Side-chain swaps in a minibinder against RNA polymerase subunit sigma-24

The starting design is a helical minibinder of 67 residues that lies across a largely helical surface of its target, RNA polymerase subunit sigma-24 from Bacteroidota. All structures and effects described here are computed, judged at the interface of predicted complexes rather than measured.

Target: MISNQSDITLWEAYQKGDHDSFALLFRRYYEPLVQYGSKLTSNNDILEDCIQELFTELWQNKSQTQVQSVKAYLFKSLKYKLYRAHQRKTAGPFNENHSDVLFELSHETLIVSRELDAEKTARVVQALGQLSNRQKEIIYLKFYQELNYEEVSEIMNINYQAARNLLYQSIKSLKKLLTALTFLYIFF

Starting design: DEELYELLYIVAVLFASGGGSKKPSRKKLENMADDALYEVEVMDAGEPIDSFSDESLERFRAARAAR

Predicted starting complex, target first:
Amino acid sequence: MISNQSDITLWEAYQKGDHDSFALLFRRYYEPLVQYGSKLTSNNDILEDCIQELFTELWQNKSQTQVQSVKAYLFKSLKYKLYRAHQRKTAGPFNENHSDVLFELSHETLIVSRELDAEKTARVVQALGQLSNRQKEIIYLKFYQELNYEEVSEIMNINYQAARNLLYQSIKSLKKLLTALTFLYIFF
Amino acid sequence: DEELYELLYIVAVLFASGGGSKKPSRKKLENMADDALYEVEVMDAGEPIDSFSDESLERFRAARAAR
């Protein structure tokens, strides 16, 4: 059932009103959007509502935006919708950047995974918890979502060189934190 | 570094969790760890940021897979 058609081909056909191409884009990106959005909010109802609203607006408005990456456009759009939904819940004036948005990890994998060394996993969880939300996000986007630096730059609203530097510093910080925690576990 | 690879693999597993999604295959998780290790090694070796290329990454992946 998965189409070999490129995202750009599907996007252009959707813009011309092709319902089948739109449905394929929805099926292709629904789970990746849920996966990404689940790191940004713990409220599944809000997440599902924002994803539904995103695709409803795309279909109703037939966006005329030319995109270089459909995935990056959809991720950025969802992130903005989640930020606005969070802002409405807090009832504050708009004066905050995405830096206040959480980037959370699920703990369910720790309980059910049989492949992982429990001690090493606990060290990784502790180290990741000490990284900033931006540091966790860029590691996730680059490696789990396999996005290139241009796509990451679009989603995170930073330039290409800033994205590369942020990723390097994030992994370097993670390595330092893991090394320090390994020392503690060995000697105590 | 074998220990760094193992820790980056665990990072990939943790990021794959949640959201009701199917777990990625072991091979995909290993590729994620390899890619992260490559980025660290290239930047630790003092390579200019502008010298990164997809070709270099593909060669790194192939070399590790041949082990």
């Amino acid at each position: 059932m998965i189409s070999n058609q490129s995202d750009i081909t599907l996007w252009e056909a959707y813009q011309k009103g092709d319902h089948d191409s739109f449905a394929l884009l929805f099926r292709r990106y629904y789970e990746p959007l849920v996966q990404y959005g689940s790191k940004l909010t713990s409220n599944n109802d809000i997440l599902e509502d924002c994803i539904q609203e995103l695709f409803t607006e795309l279909w109703q408005n037939k966006s005329q935006t030319q995109v270089q990456s459909v995935k990056a456009y959809l991720f950025k759009s969802l992130k903005y919708k989640l930020y606005r939904a969070h802002q409405r819940k807090t009832a504050g004036p708009f004066n905050e950047n995405h830096s206040d948005v959480l980037f959370e990890l699920s703990h369910e994998t720790l309980i059910v995974s049989r492949e992982l060394d429990a001690e090493k996993t606990a060290r990784v969880v502790q180290a990741l918890g000490q990284l900033s939300n931006r540091q966790k996000e860029i590691i996730y986007l680059k490696f789990y979502q396999e996005l290139n630096y241009e796509e990451v730059s679009e989603i995170m609203n930073i330039n290409y060189q800033a994205a590369r530097n942020l990723l390097y510093q994030s992994i370097k910080s993670l390595k330092k934190l893991l090394t320090a925690l390994t020392f503690l576990y060995i000697f105590f | 570094d074998e220990e760094l690879y193992e820790l980056l693999y665990i990072v990939a597993v943790l990021f794959a969790s949640g959201g009701g999604s199917k777990k990625p295959s072991r091979k995909k998780l290993e590729n994620m760890a390899d890619d992260a290790l490559y980025e660290v090694e290239v930047m630790d070796a003092g390579e200019p940021i502008d010298s990164f290329s997809d070709e270099s990454l593909e060669r790194f992946r192939a070399a590790r897979a041949a082990r």

The binder's first helix sets L7, I10, V11 and L14 against a nonpolar stretch around target V124, while binder F15 reaches target L105, I139 and Y140. The second helix crosses target F143, Y144, Y168 and I171, and the loop after it meets target R164.

The first variant is L14A/M43V. Binder L14, in the first helix, rests against target L110, V124 and V125, and M43, in the second, against target Y168. The pair is predicted to be harmful, and the complex can no longer be modelled with confidence. Both swaps shrink a nonpolar side chain and probably leave gaps, but their separate costs are unknown.

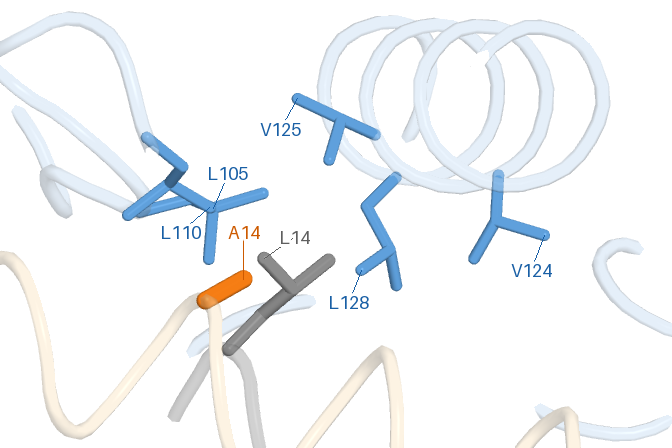
L14A beside target L110, V124 and V125, with the old side chain gray, the new one orange and the target's residues blue. In every panel, a dashed line is a polar contact in that particular model; the discussion ignores those that don't recur across predictions.

F52S replaces a ring in the binder's later loop that leans on target R164. This swap is predicted to strengthen binding and is carried forward. The serine makes no lasting contact, but binder K28 gains a hydrogen bond to the backbone of target Y144, and binder M32 reaches target F143. The benefit may come from the second helix settling differently.

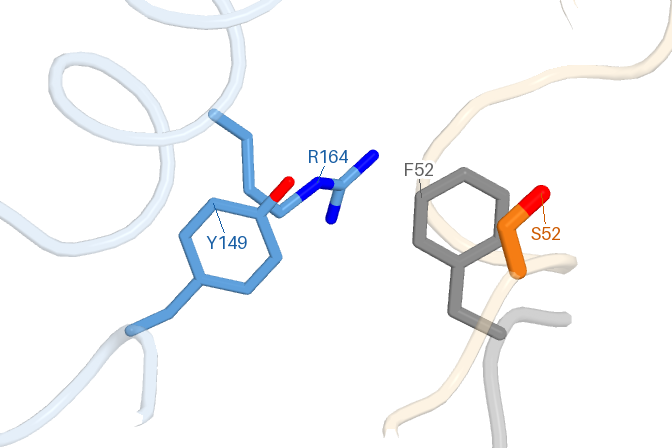
F52S with target Y149 and R164.

In V13I/D35E, two side chains grow by a carbon: V13, which touches target L116 from the first helix, and D35, which touches target F143 from the second. The combination is predicted to weaken binding. I13 adds target L110 and E35 stays on F143, while binder F15 loses target Y144. These contacts offer no clear explanation.

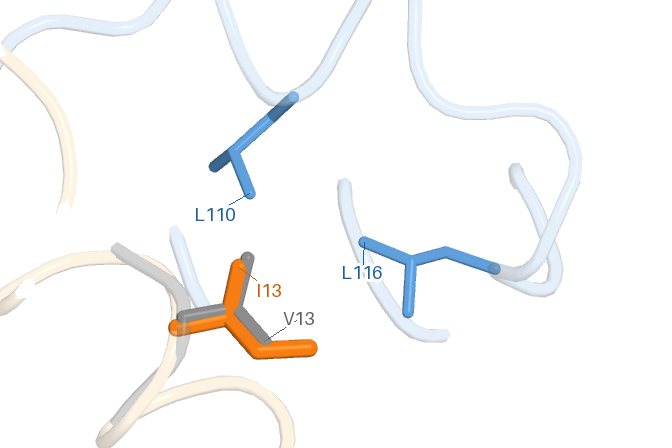
V13I with target L110 and L116.

D1K reverses the charge of the binder's first residue, which has no stable contact with the target. It is predicted to be harmful. The lysine finds no partner either, binder E3 loses its salt bridge to target R123, and binder F15 again leaves target Y144. A positive charge is generally unfavorable at the start of a helix, so the effect may be indirect.

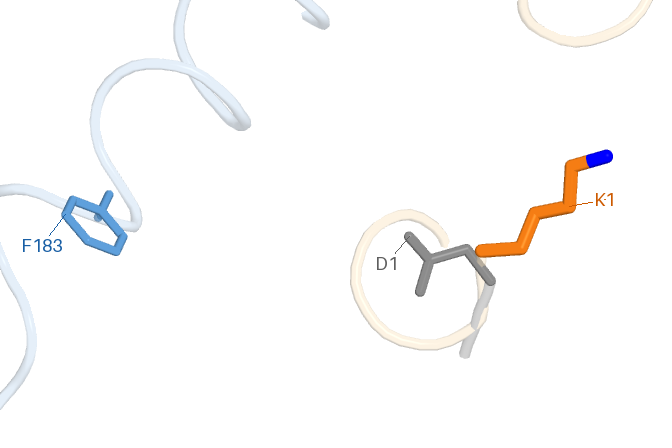
D1K with target F183.

L4F/V11A alters two sites in the first helix, where L4 only grazes target L178 and V11 sits against target V124 and L128. Together they are predicted to be helpful, and this becomes the best design so far. F4 lies against target K175 and L178, and A11 makes only faint contact. Binder F15 gains target L128 and K136 while giving up Y144 and a backbone hydrogen bond to Q35. A larger residue at one site and a smaller one at the other may seat the helix better, though neither can be credited alone.

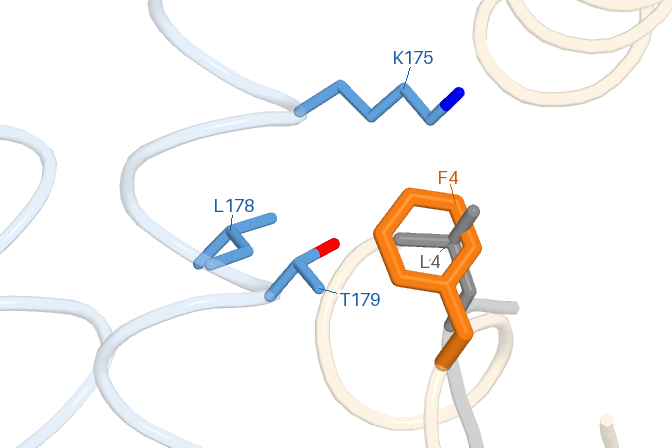
L4F with target K175, L178 and T179.

Next, E39F exchanges an acid in the second helix that lies against target F143. The swap is predicted to strengthen binding and is kept. The new ring retains F143 and extends to target L167 and I171. These residues form a hydrophobic patch, which phenylalanine probably covers better than a carboxylate can.

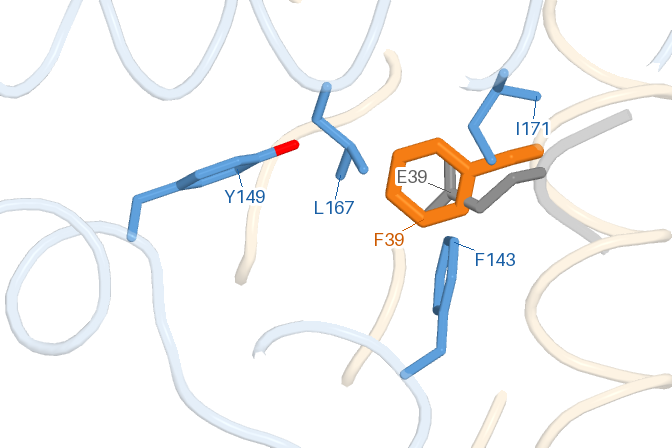
E39F with target F143, Y149, L167 and I171.

S52F restores the original loop residue, replacing a serine whose backbone now forms a hydrogen bond to target Y149. In this setting it is predicted to be helpful, and it joins the best design so far. The backbone bond remains and the ring meets target Y168, although binder I49 and D50 lose side-chain contacts with target R164. Earlier, when serine was preferred, the ring lay on R164, so its value seems to depend on where the rest of the binder positions it.

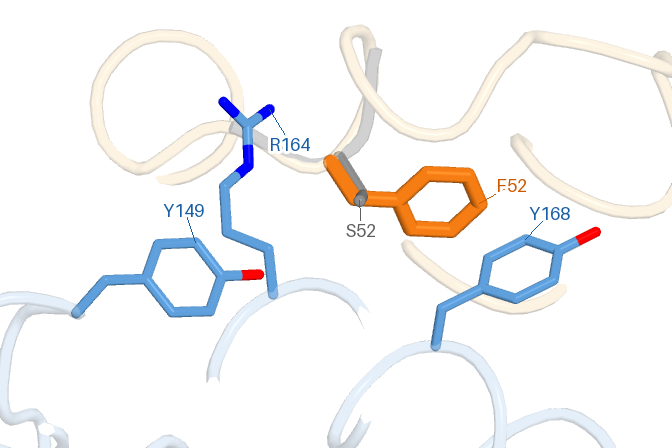
S52F with target Y149, R164 and Y168.

F15W enlarges the first-helix ring that sits among target L105, L128, K136, I139 and Y140. Predicted binding is essentially unchanged, and phenylalanine stays. Tryptophan loses L105 but reaches target L131 and L174 and donates a hydrogen bond to the K136 backbone. The pocket appears to have room for a larger aromatic group without rewarding it.

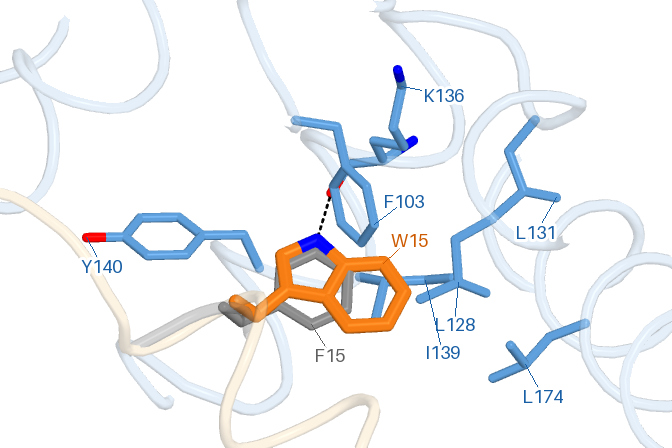
W15 from the F15W swap, with target L128, L131, K136, I139, Y140 and L174.

S21F changes a serine in the loop after the first helix that forms hydrogen bonds with target E31. It is predicted to be harmless but brings no gain, and is not kept. The ring lies against target Y30, E31 and V34, while binder G18 loses its backbone bond to target Q35. New nonpolar contact may roughly offset the lost polar bonds.

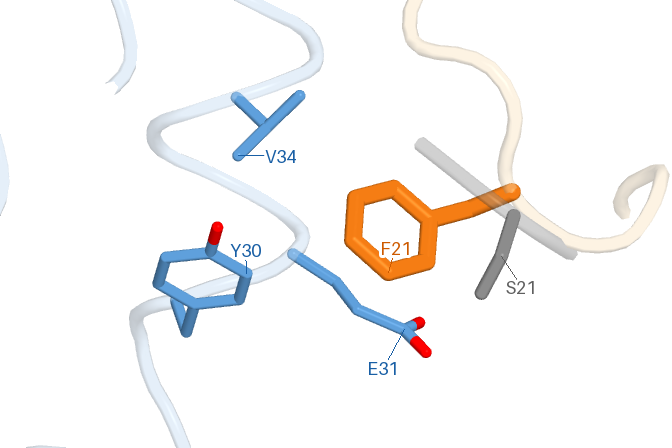
S21F with target Y30, E31 and V34.

F15R puts a charged side chain in place of the ring enclosed by target L105, L128, K136, I139 and Y140. This is predicted to weaken binding severely. The backbone bond to target K39 survives, but the arginine abandons those pocket residues and touches target F103 instead. The likely cost is an empty hydrophobic pocket, in which a positive charge would be hard to bury.

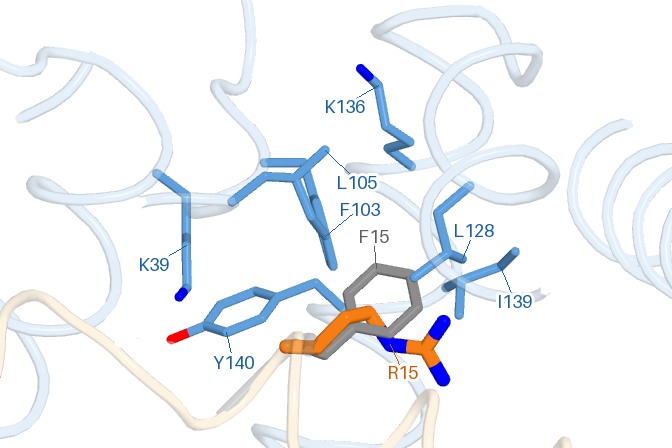
F15R with target F103, L105, L128, K136, I139 and Y140.

In the later loop, I49S replaces an isoleucine that touches target Y168 and bonds through its backbone to target R164. The swap is predicted to be neutral and is left aside. Serine keeps the hydrogen bond and loses Y168, suggesting that this side chain adds little, perhaps because binder M43 and F52 also cover that tyrosine.

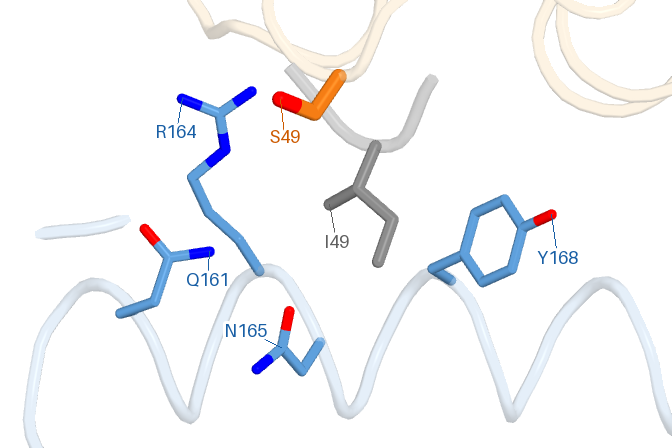
I49S with target R164 and Y168.

F15V/D54F combines a change at the pocket around target I139 and Y140 with one in the third helix. There, D54 forms a salt bridge with target K142, touches N148 and bonds to the Y149 backbone. The variant is predicted to be harmful. V15 retains only L105 and Y140 in the pocket, F54 has no lasting contact, and binder F52 loses its bond to target Y149. An underfilled pocket, the lost polar contacts or both could be responsible.

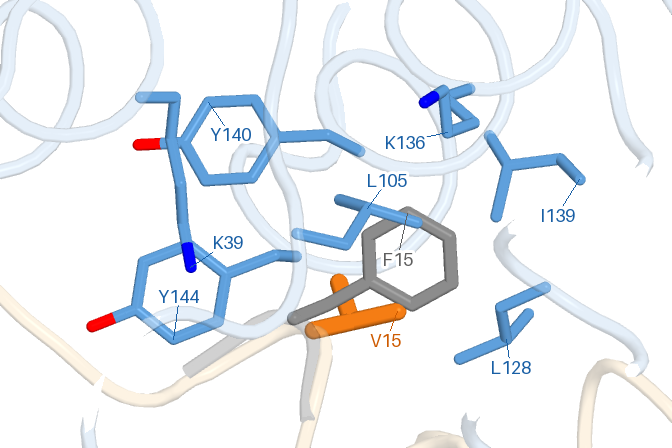
F15V with target L105, L128, K136, I139 and Y140.

E3Q/L14W changes two first-helix residues: E3, which touches target K120 and pairs with R123, and L14, which contacts target L110, V124, V125 and L128. The pair is predicted to make little difference and is not adopted. Q3 merely brushes the target's C-terminal end, and W14 trades V124 for K136. Position 14 seems able to hold a larger hydrophobic residue, although opposing effects of the two swaps could be cancelling.

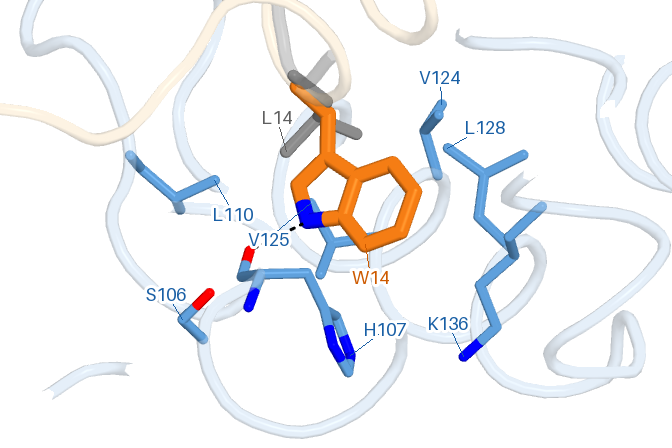
L14W with target L110, V124, V125, L128 and K136.

S17A removes a hydroxyl just beyond the first helix, at a residue whose backbone bonds to target K39. It is predicted to be harmless, with no advantage over serine, which stays. Alanine makes the same bond, as expected for a contact that does not involve the side chain.

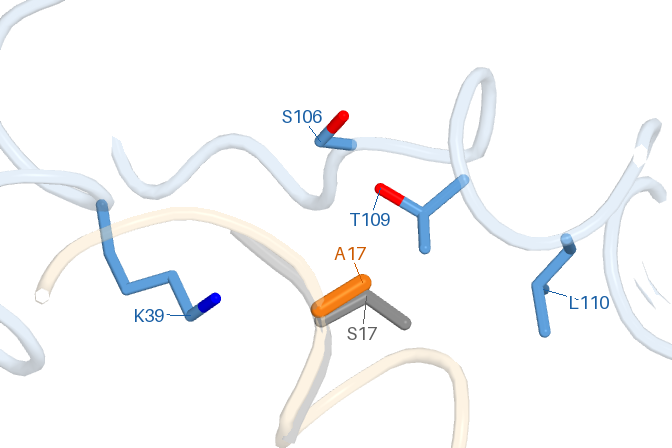
S17A with target K39, S106 and T109.

S53T adds a methyl group to a loop serine that only skims target Y149 and R164. Predicted binding holds level, so the swap is not retained. Threonine remains just as peripheral, probably too far out for the added group to matter.

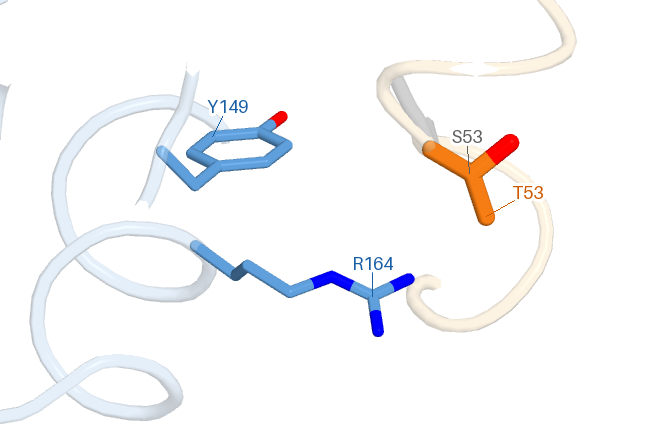
S53T with target Y149 and R164.

G18S/S53T pairs that same peripheral swap with a change to a loop glycine whose backbone bonds to target Q35. This too is predicted to be neutral, and the best design so far stands. S18 touches Q35 without the hydrogen bond, and T53 still has little contact. Since S53T alone had no evident effect, position 18 appears to tolerate serine.

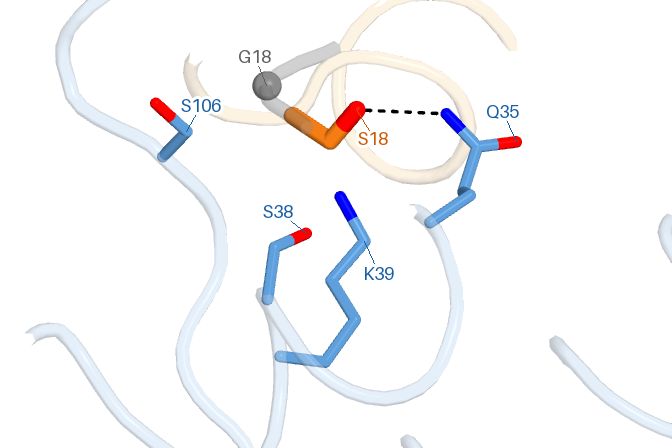
G18S with target Q35, S38 and K39.

F39D places a short acid where the second-helix ring covers target F143, L167 and I171. It is predicted to be very harmful, leaving no reliable model of the bound state. Aspartate probably brings charge to the hydrophobic patch while covering little of it. The original glutamate, being longer, could at least lie against F143.

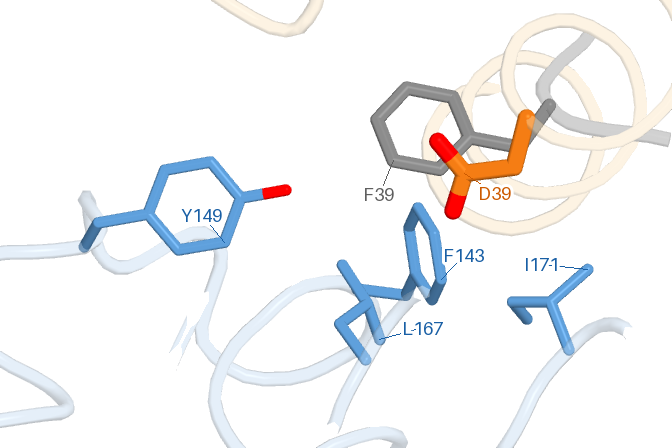
F39D laid onto the earlier design's pose, with target F143, L167 and I171.

F39Y adds a hydroxyl to the same ring over target F143, L167 and I171. The swap is predicted to be harmless without improving matters, and phenylalanine is retained. Tyrosine keeps F143 and L167 but loses I171, which suggests that the aromatic ring supplies most of the benefit.

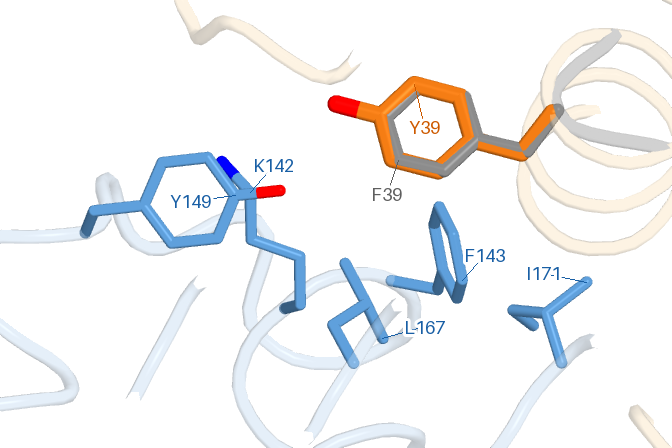
F39Y with target F143, L167 and I171.

The best design overall carries L4F/V11A/E39F, with position 52 back at its original phenylalanine. It is predicted to bind far better than the starting design, and its interface is modelled with confidence.

Final design: DEEFYELLYIAAVLFASGGGSKKPSRKKLENMADDALYFVEVMDAGEPIDSFSDESLERFRAARAAR

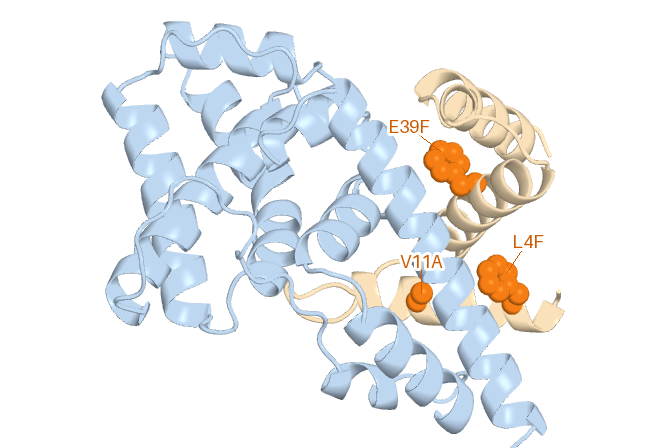
The whole final complex, with the target pale blue, the binder pale orange and the side chains that differ from the start as orange spheres.

For this target, the predictions favor aromatic residues at two binder positions above all. Position 15 takes phenylalanine or tryptophan in the pocket around target L128, I139 and Y140, and position 39 takes phenylalanine or tyrosine over target F143 and L167. They also favor F4 together with A11, and F52 once it can reach target Y168. Large nonpolar residues at binder positions 14 and 43 and the acid at 54 are sensible to retain, although each was changed only in a pair. Binder positions 17, 18, 21, 49 and 53 appear tolerant of the swaps tried. The predictions count most strongly against arginine at 15 and aspartate at 39, and also against lysine at position 1, the V13I/D35E pair, and shrinking 14 and 43 together.